# Mutating a minibinder against a Lactococcus Spx/MgsR family regulator

The surface this binder covers is a patchwork of loops and short helices on a Lactococcus Spx/MgsR family RNA polymerase-binding regulatory protein. One side is rich in arginine and lysine, and beside it lie leucines, histidines and a tyrosine. The 88-residue binder meets it mainly with its second strand, third helix and acidic tail.

Target sequence: MSDEVIKVYYSVGRKSATVRKLEKWFQMHQMEYQLLTFGSLTQKELLNILYLTDQGFSDIIRSKIKNPSLNKLLNQAIDKYTVPEMLDFLLEHHYLLKSPIAIKDHKLQIGYNEEELRQFIHRERRIVEQRYHFSQ

Starting binder: MSELEEFLELVLEKLGEEESDDEFEVYLPYKDDKGEERVRVIIVGPKKLRKLIKKALEEDFPDEEEQRERLFELFEEYMEEQVEDDDE

Predicted complex (target, then binder):
């Protein structure tokens, strides 16, 4: 039961317009989801998210840091940390993670993208939509 | 006045003596949902830190725990301002 609920992790300091867009998309498609802050992440959960990415850490770390001190700290961590050390570093600096991150089973969505979000649609429904597209 | 408020007032006084605006790491211990000790880290300068602490002290709270949670919220909001959204 809980394994079939989409988990949506987000940054506590700001529930962005992107998070609200994602919630609306799930609601419109009548999908159940659980909204969780990055504060609830464990190292194991973050490792699982990392495993599901195509490019590893670069897929989950924010691409642009405004604060020079923070940017320097991040670059030093990237240069010298092992994977377990980097996971702990990110859990201590969770605002460095891209938000939101939606996950269910082996499906992962970072941010908002309507095309990519279709991966969460039930398998049977996706097959019907593909056949309709090809028959036109 | 709570022990947290007395501590925060002392920190404000010490930060008011600081002439440098150099940023430093602030370690924020907490317990997670399973009771394990965890740490959050923010990077902030003394002027901004004083501002955040003052804001937490100006608000009314029923107990220390709610004031501590408000302070953490203010810190996290500040750190979100230090990064950009990746919405493109």
């Amino acid at each position: 039961m809980s394994d079939e609920v989409i988990k949506v992790y987000y940054s506590v300091g700001r529930k962005s317009a992107t998070v609200r867009k994602l919630e609306k998309w799930f609601q419109m498609h009548q999908m159940e989801y659980q909204l969780l802050t990055f504060g609830s992440l464990t190292q194991k959960e973050l490792l699982n998210i990392l495993y599901l990415t195509d490019q590893g850490f670069s897929d989950i770390i924010r691409s642009k840091i405004k604060n020079p001190s923070l940017n320097k700290l991040l670059n030093q961590a990237i240069d010298k940390y092992t994977v377990p050390e980097m996971l702990d570093f990110l859990l201590e600096h969770h605002y460095l993670l891209k938000s939101p991150i939606a996950i269910k089973d082996h499906k992962l969505q970072i941010g908002y993208n309507e095309e990519e979000l279709r991966q969460f649609i039930h398998r049977e429904r996706r097959i019907v939509e593909q056949r309709y597209h090809f028959s036109q | 006045m709570s022990e947290l408020e007395e501590f925060l007032e002392l920190v404000l006084e010490k930060l008011g003596e600081e002439e440098s605006d150099d940023e430093f790491e602030v370690y924020l211990p907490y317990k997670d949902d399973k009771g394990e000790e965890r740490v959050r880290v923010i990077i902030v300068g003394p002027k901004k830190l004083r501002k955040l602490i003052k804001k937490a002290l100006e608000e009314d709270f029923p107990d220390e725990e709610e004031q501590r949670e408000r302070l953490f919220e203010l810190f996290e909001e500040y750190m979100e301002e230090q990064v950009e959204d990746d919405d493109e």

All structures and outcomes here are computational predictions, so real binding may differ. Mutations are always in the binder, and each variant is built on, and compared with, the best design so far.

## Glu80Gln/Val83Glu/Asp86Asn

All three original residues touch the target's Arg62. Glu80 forms a salt bridge with it and hydrogen bonds to target Ser11, Val83 rests against it, and Asp86 also reaches target Ser63 and Lys98.

The calculation strongly disfavors this variant, and yields no reliable pose. Removing two carboxylates near a basic patch may be responsible, but the mutations cannot be judged separately.

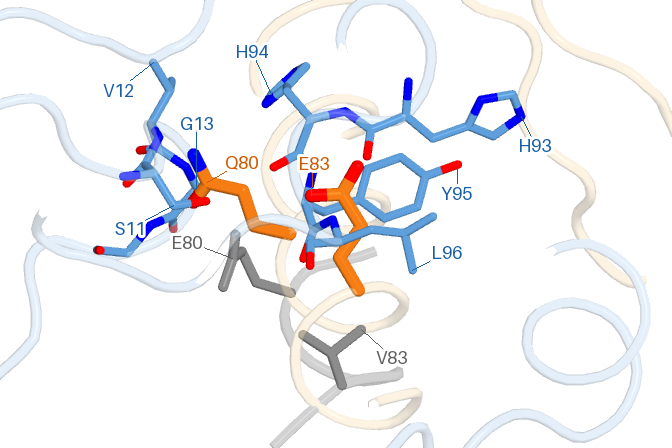
Val83Glu and Glu80Gln overlaid on the earlier pose near target Ser11 to Arg14 and His93 to Leu96, with old side chains gray, new ones orange and target residues blue. Each close-up shows one of several predicted models, with close polar atoms joined by dashes; the text follows the consensus of the predictions, so the two can differ.

## Glu80Asn

Here only Glu80 changes, on the third helix. Besides its bonds to target Ser11 and Arg62, it lies against Gly13 and Arg14.

The variant underperforms in silico. Asn80 keeps the Ser11 hydrogen bond, adds one to the backbone of target Val12 and still touches Arg14. The salt bridge is gone, which probably costs something in this setting.

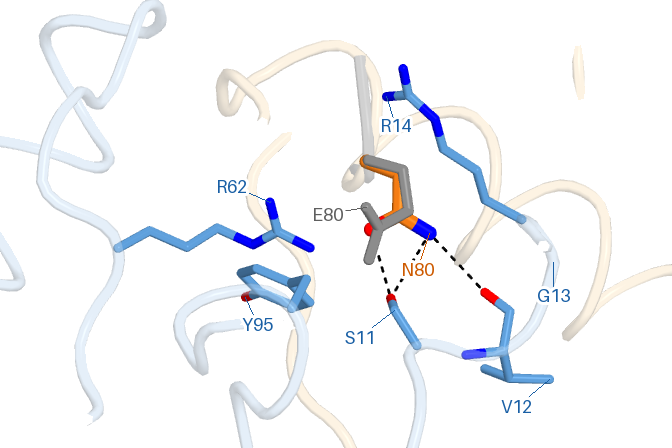
Glu80Asn beside target Ser11, Val12, Arg14 and Arg62.

## Glu25Tyr/Glu76Asp/Glu80Asp

Glu25, on the first strand, only grazes target Leu73. Glu76 touches target Val12 and hydrogen bonds to His94, while Glu80 links target Ser11 and Arg62.

By the model, this combination is much less likely to bind. Tyr25 does settle on target Leu73, and Asp80 forms salt bridges with Arg14 and Arg62, but the Ser11 bond disappears and Asp76 hardly reaches the target. Binder Glu23, Arg38 and Ile43 lose contacts too. Keeping the charges is evidently not enough here, perhaps because the acids are shorter.

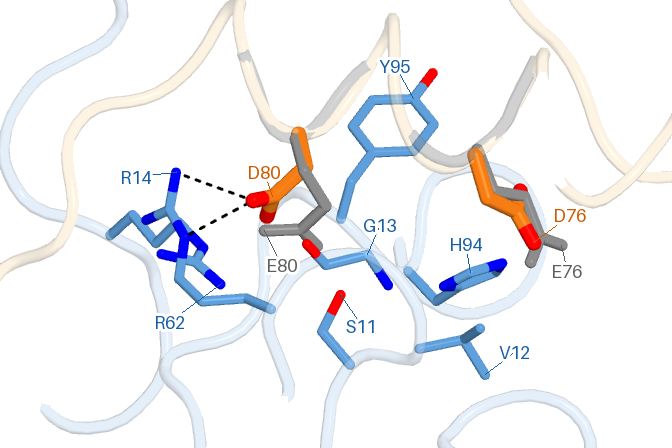
Glu80Asp and Glu76Asp near target Ser11, Arg14, Arg62 and His94.

## Glu25Asp/Asp85Glu/Asp86Arg

Glu25 is marginal at target Leu73. In the tail, Asp85 pairs with target Arg14 and Arg62, and Asp86 hydrogen bonds to Ser63 while touching Arg62 and Lys98.

The result is far inferior by the score. None of the new residues holds a steady contact, and binder Glu23 and Ile43 lose some packing. An arginine amid positive target residues is a plausible culprit, though it is not tested alone.

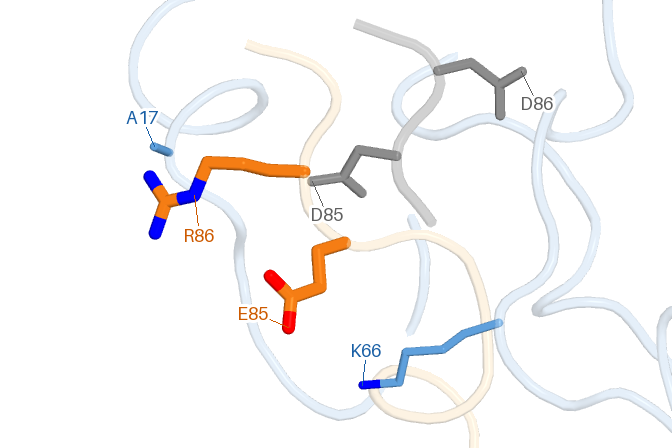
Asp86Arg and Asp85Glu near target Ala17 and Lys66, with the old binder overlaid on the new pose.

## Glu23Tyr

Glu23 sits in a binder loop, hydrogen bonding to target Asn67 and Ser69.

This variant underperforms badly in silico. Tyr23 lies against the same residues without bonding to them, and binder Ile43 loses its contact with Ser69. This small polar site seems to suit a carboxylate better than a bulky ring.

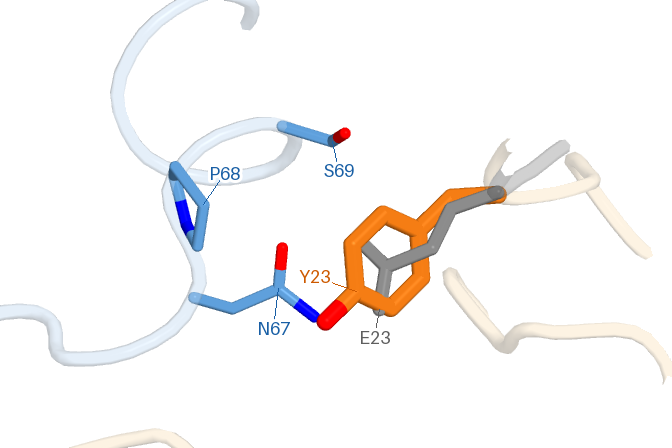
Glu23Tyr beside target Asn67, Pro68 and Ser69.

## Arg40Leu

Arg40, on the second strand, leans on target His94 and hydrogen bonds to it.

The calculation favors the mutation, and it is carried forward. Leu40 gives up the bond but packs on both His94 and Tyr95 of the target. Binder Tyr30 gains packing on target Gly39, while Glu23 loses its packing on Ser69. A nonpolar side chain probably fits these rings better than a long, charged one.

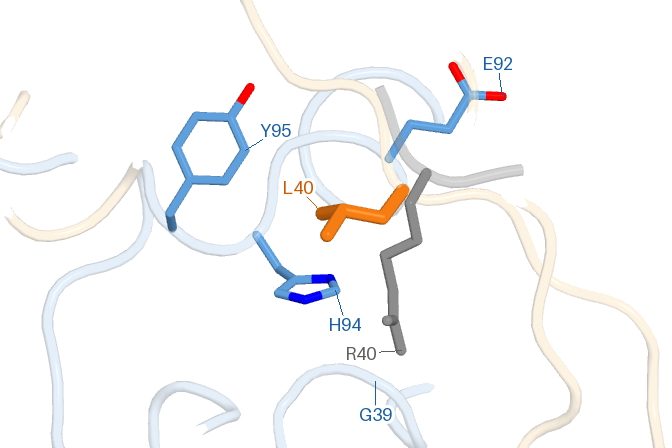
Arg40Leu with target Gly39, Glu92, His94 and Tyr95.

## Glu88Asp

Glu88 ends the binder chain and has no lasting target contact.

The score is essentially unchanged, so Glu88 stays. Asp88 is equally unengaged, as one might expect of a loose terminus.

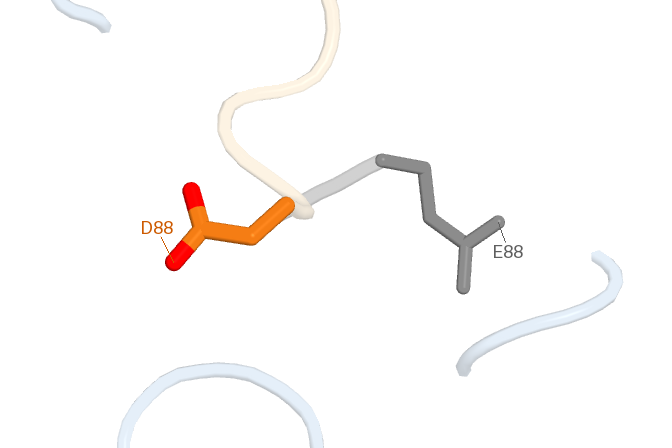
Glu88Asp with the old binder overlaid on the new pose, and no target residue near enough to draw.

## Glu84Ala

Glu84, in the tail, lies against target Lys64 and Lys66 and makes a backbone-to-backbone hydrogen bond with Lys64.

By the model, the variant is about as likely to bind, and it is not kept. Ala84 retains the backbone bond and Lys64 packing, and its backbone also bonds to target Arg62. The glutamate side chain appears dispensable.

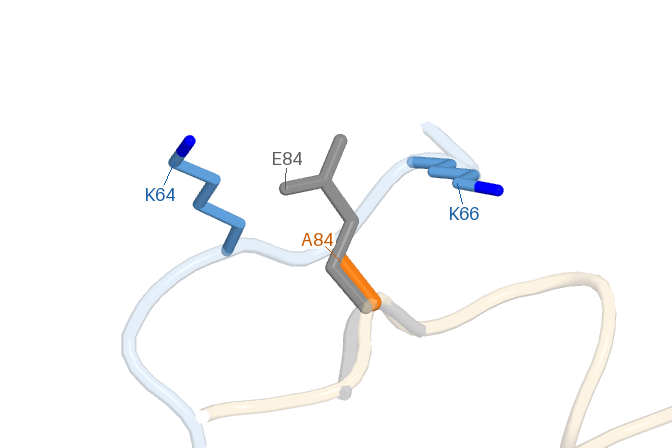
Glu84Ala beside target Lys64 and Lys66.

## Glu80Asn with Leu40 in place

In the design carrying Leu40, Glu80 still hydrogen bonds to target Ser11 and pairs with Arg62.

This time the mutation performs about evenly in silico, and Glu80 is retained. Asn80 hydrogen bonds to target Ser11, Arg14 and Arg62, although binder Gln82 loses a bond to target Asn67. These new bonds may make up for the salt bridge, so the value of the charge seems to depend on the background.

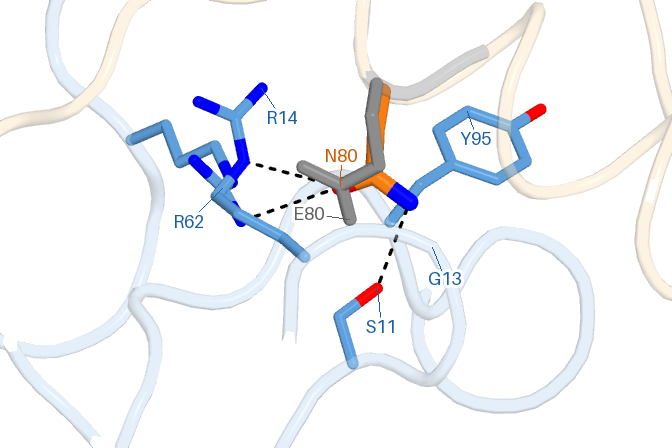
Glu80Asn among target Ser11, Gly13, Arg14 and Arg62.

## Gln82Arg

Gln82, at the end of the third helix, makes backbone hydrogen bonds with target Lys66 and Asn67, and also packs against and bonds to Asn67.

Arginine here is heavily disfavored by the calculation, with no dependable pose emerging. Its extra length, or its positive charge near target Lys66, may disrupt the close backbone pairing.

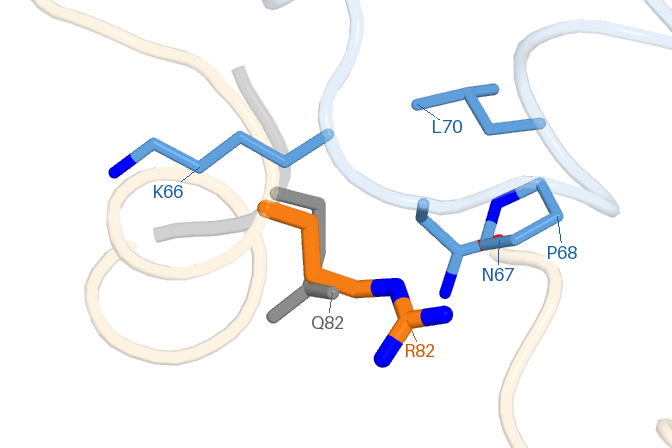
Gln82Arg overlaid on the earlier pose, near target Lys66, Asn67, Pro68 and Leu70.

## Tyr30Gln

Tyr30, on the first strand, rests on target Gly39 and hydrogen bonds to its backbone.

The variant is neither superior nor inferior by the score, and Tyr30 remains. Gln30 bonds to target His94 instead. Binder Asp32, Asp33 and Arg38 pick up contacts around target Phe38 to Thr42, while Ile43 leaves target Leu73. The gains and losses may simply cancel.

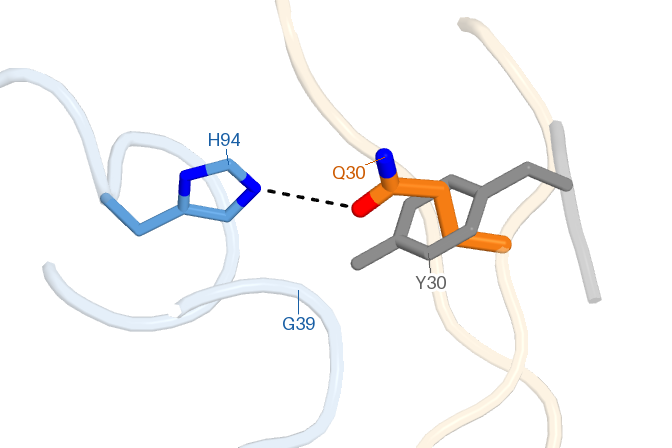
Tyr30Gln with target Gly39 and His94.

## Val41Thr

Val41, on the second strand, hydrogen bonds through its backbone to target Glu92 and Tyr95, and touches His93.

The calculation has no real preference, so the mutation is dropped. Thr41 reproduces all these contacts, which fits its valine-like shape and a role played mostly by the backbone.

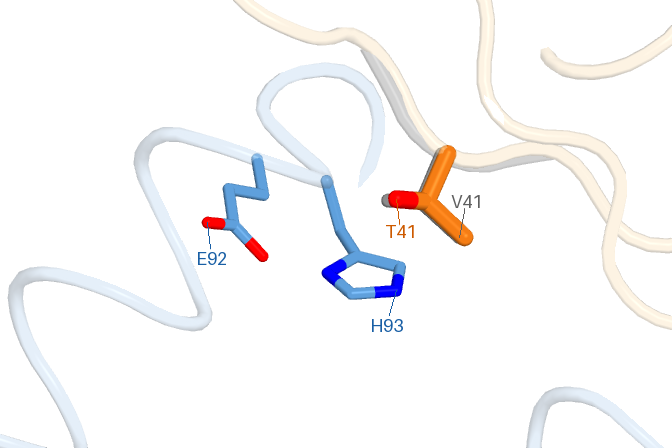
Val41Thr beside target Glu92 and His93.

## Glu84Asn

Glu84 again supplies its backbone bond to target Lys64 and its packing on Lys64 and Lys66.

Predicted binding is about the same, and Glu84 stays. Asn84 only brushes target Arg62, Lys64 and Lys66, without the backbone bond. Together with the alanine result, this suggests that even that bond matters little.

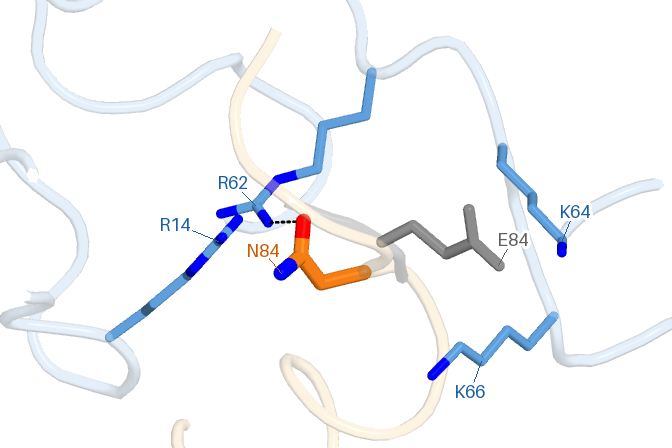
Glu84Asn near target Arg14, Arg62, Lys64 and Lys66.

## Asp32Asn

Asp32, on the first strand, skims target Gly39 and Ser40.

The variant outperforms the best design so far in silico and replaces it. Asn32 packs on both residues and hydrogen bonds to the Gly39 backbone, as binder Tyr30 loses its own bond there. Binder Asp33 gains a bond to target Thr37, and Glu76 one to target Gly13. An amide can donate a hydrogen bond to a backbone carbonyl, which a carboxylate cannot, and that may explain the gain.

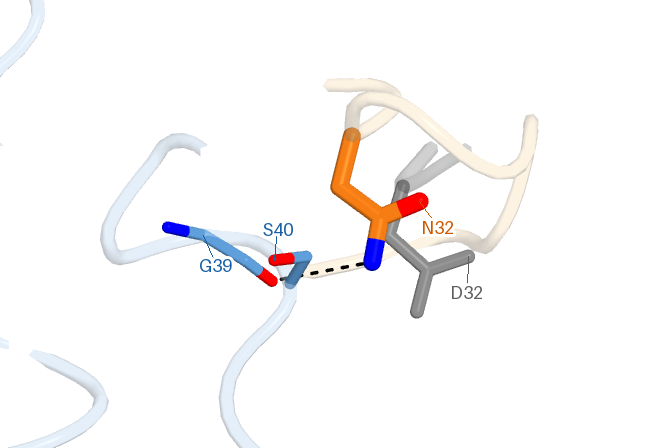
Asp32Asn beside target Gly39 and Ser40.

## Glu76Thr

Glu76, on the third helix, now packs on target Val12 and Gly13 and hydrogen bonds to their backbones and to His94.

The score stays about level, and the mutation is not adopted. Thr76 touches only Gly13, and binder Glu80 and Gln82 lose contacts. New bonds from binder Tyr30 to target His94 and Asp33 to target Ser40 may compensate. This also cautions against blaming the earlier Glu76Asp combination on position 76 alone.

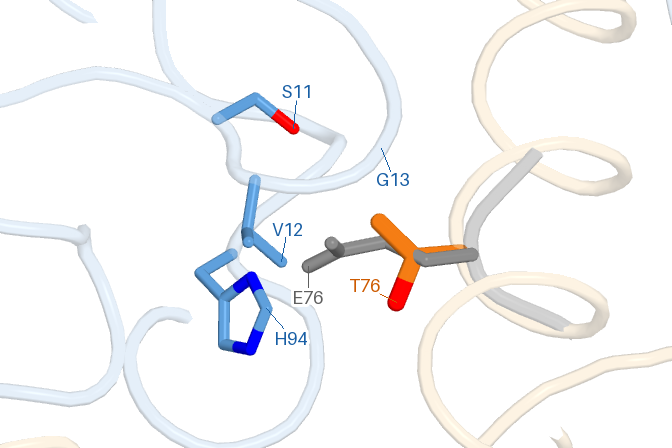
Glu76Thr near target Ser11, Val12, Gly13 and His94.

## Lys34Phe/Val41Ala/Glu73Leu

Lys34, in a loop, makes only glancing contact with target Ser40. Val41 has its backbone bonds to target Glu92 and Tyr95, and Glu73, on the third helix, has no steady partner.

By the model, this variant is more likely to bind, and all three mutations are kept. Phe34 packs on target Leu36 and Ser40, binder Leu73 covers target Val12, and Ala41 preserves valine's contacts. Binder Glu25 and Asp33 gain contacts, while Arg38 and Glu76 lose bonds to the target backbone. Trading idle charges for hydrophobic packing is a reasonable explanation, but no single mutation can take the credit.

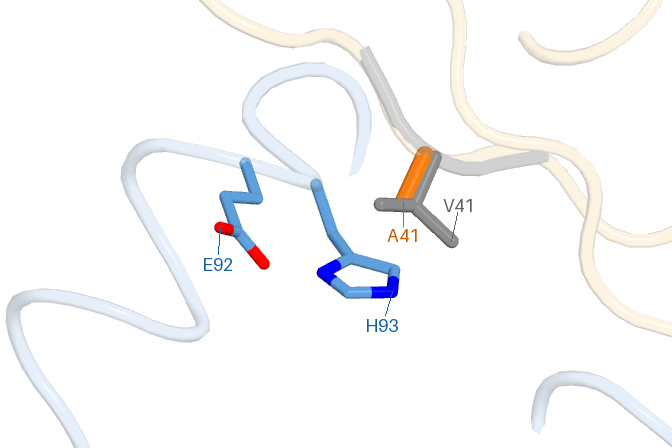
Val41Ala beside target Glu92 and His93.

## Asn32Gln/Ile43Asn/Gln82Thr

Asn32 bonds to the backbone of target Gly39, Ile43 on the second strand packs on target Ser69 and Leu70, and Gln82 holds target Lys66 and Asn67.

The combination is strongly disfavored by the calculation and is discarded. Gln32 still bonds to Gly39 and also reaches target Leu41, but Asn43 scarcely touches its neighbors and Thr82 keeps only the backbone bond to Asn67. Binder Glu23, Glu25 and Tyr30 lose packing. The losses at 43 and 82 look the likelier causes, though neither is isolated.

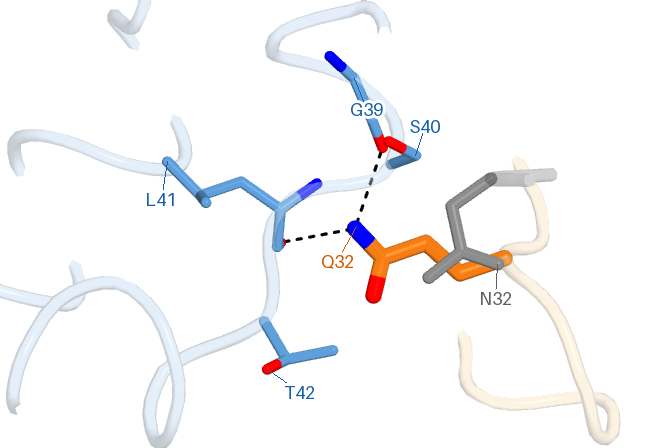
Asn32Gln near target Gly39, Ser40, Leu41 and Thr42, with the old binder overlaid on the new pose.

## The best design and what the target wants

The best design overall carries Asp32Asn/Lys34Phe/Arg40Leu/Val41Ala/Glu73Leu. It is far superior to the start by the score, and its interface is predicted with confidence.

Final binder: MSELEEFLELVLEKLGEEESDDEFEVYLPYKNDFGEERVLAIIVGPKKLRKLIKKALEEDFPDEEEQRERLFLLFEEYMEEQVEDDDE

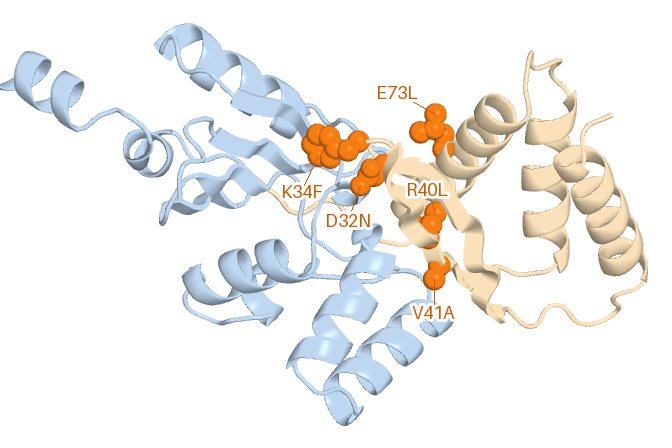
The final complex, with the target pale blue, the binder pale orange and mutated side chains as orange spheres.

The predictions favor nonpolar binder side chains over the target's rings and hydrophobic spots: Leu40 on Tyr95 and, with evidence only from combinations, Phe34 on Leu36, Leu73 on Val12 and Ile43 on Leu70. They also favor a neutral amide at binder position 32, facing the target's Gly39 backbone.

Around target Asn67 and Ser69, the model prefers the binder's Glu23 and Gln82, with tyrosine at 23 and arginine at 82 the clearest things to avoid. The basic patch of target Arg14, Arg62 and Lys98 is met by binder Glu80, Asp85 and Asp86. Removing or reversing those charges in combination is disfavored, although asparagine can stand in at 80 in one background.

Binder position 41 contributes mainly backbone bonds and accepts small side chains, while positions 30, 76, 84 and 88 each tolerate substitution in at least one variant with little predicted effect.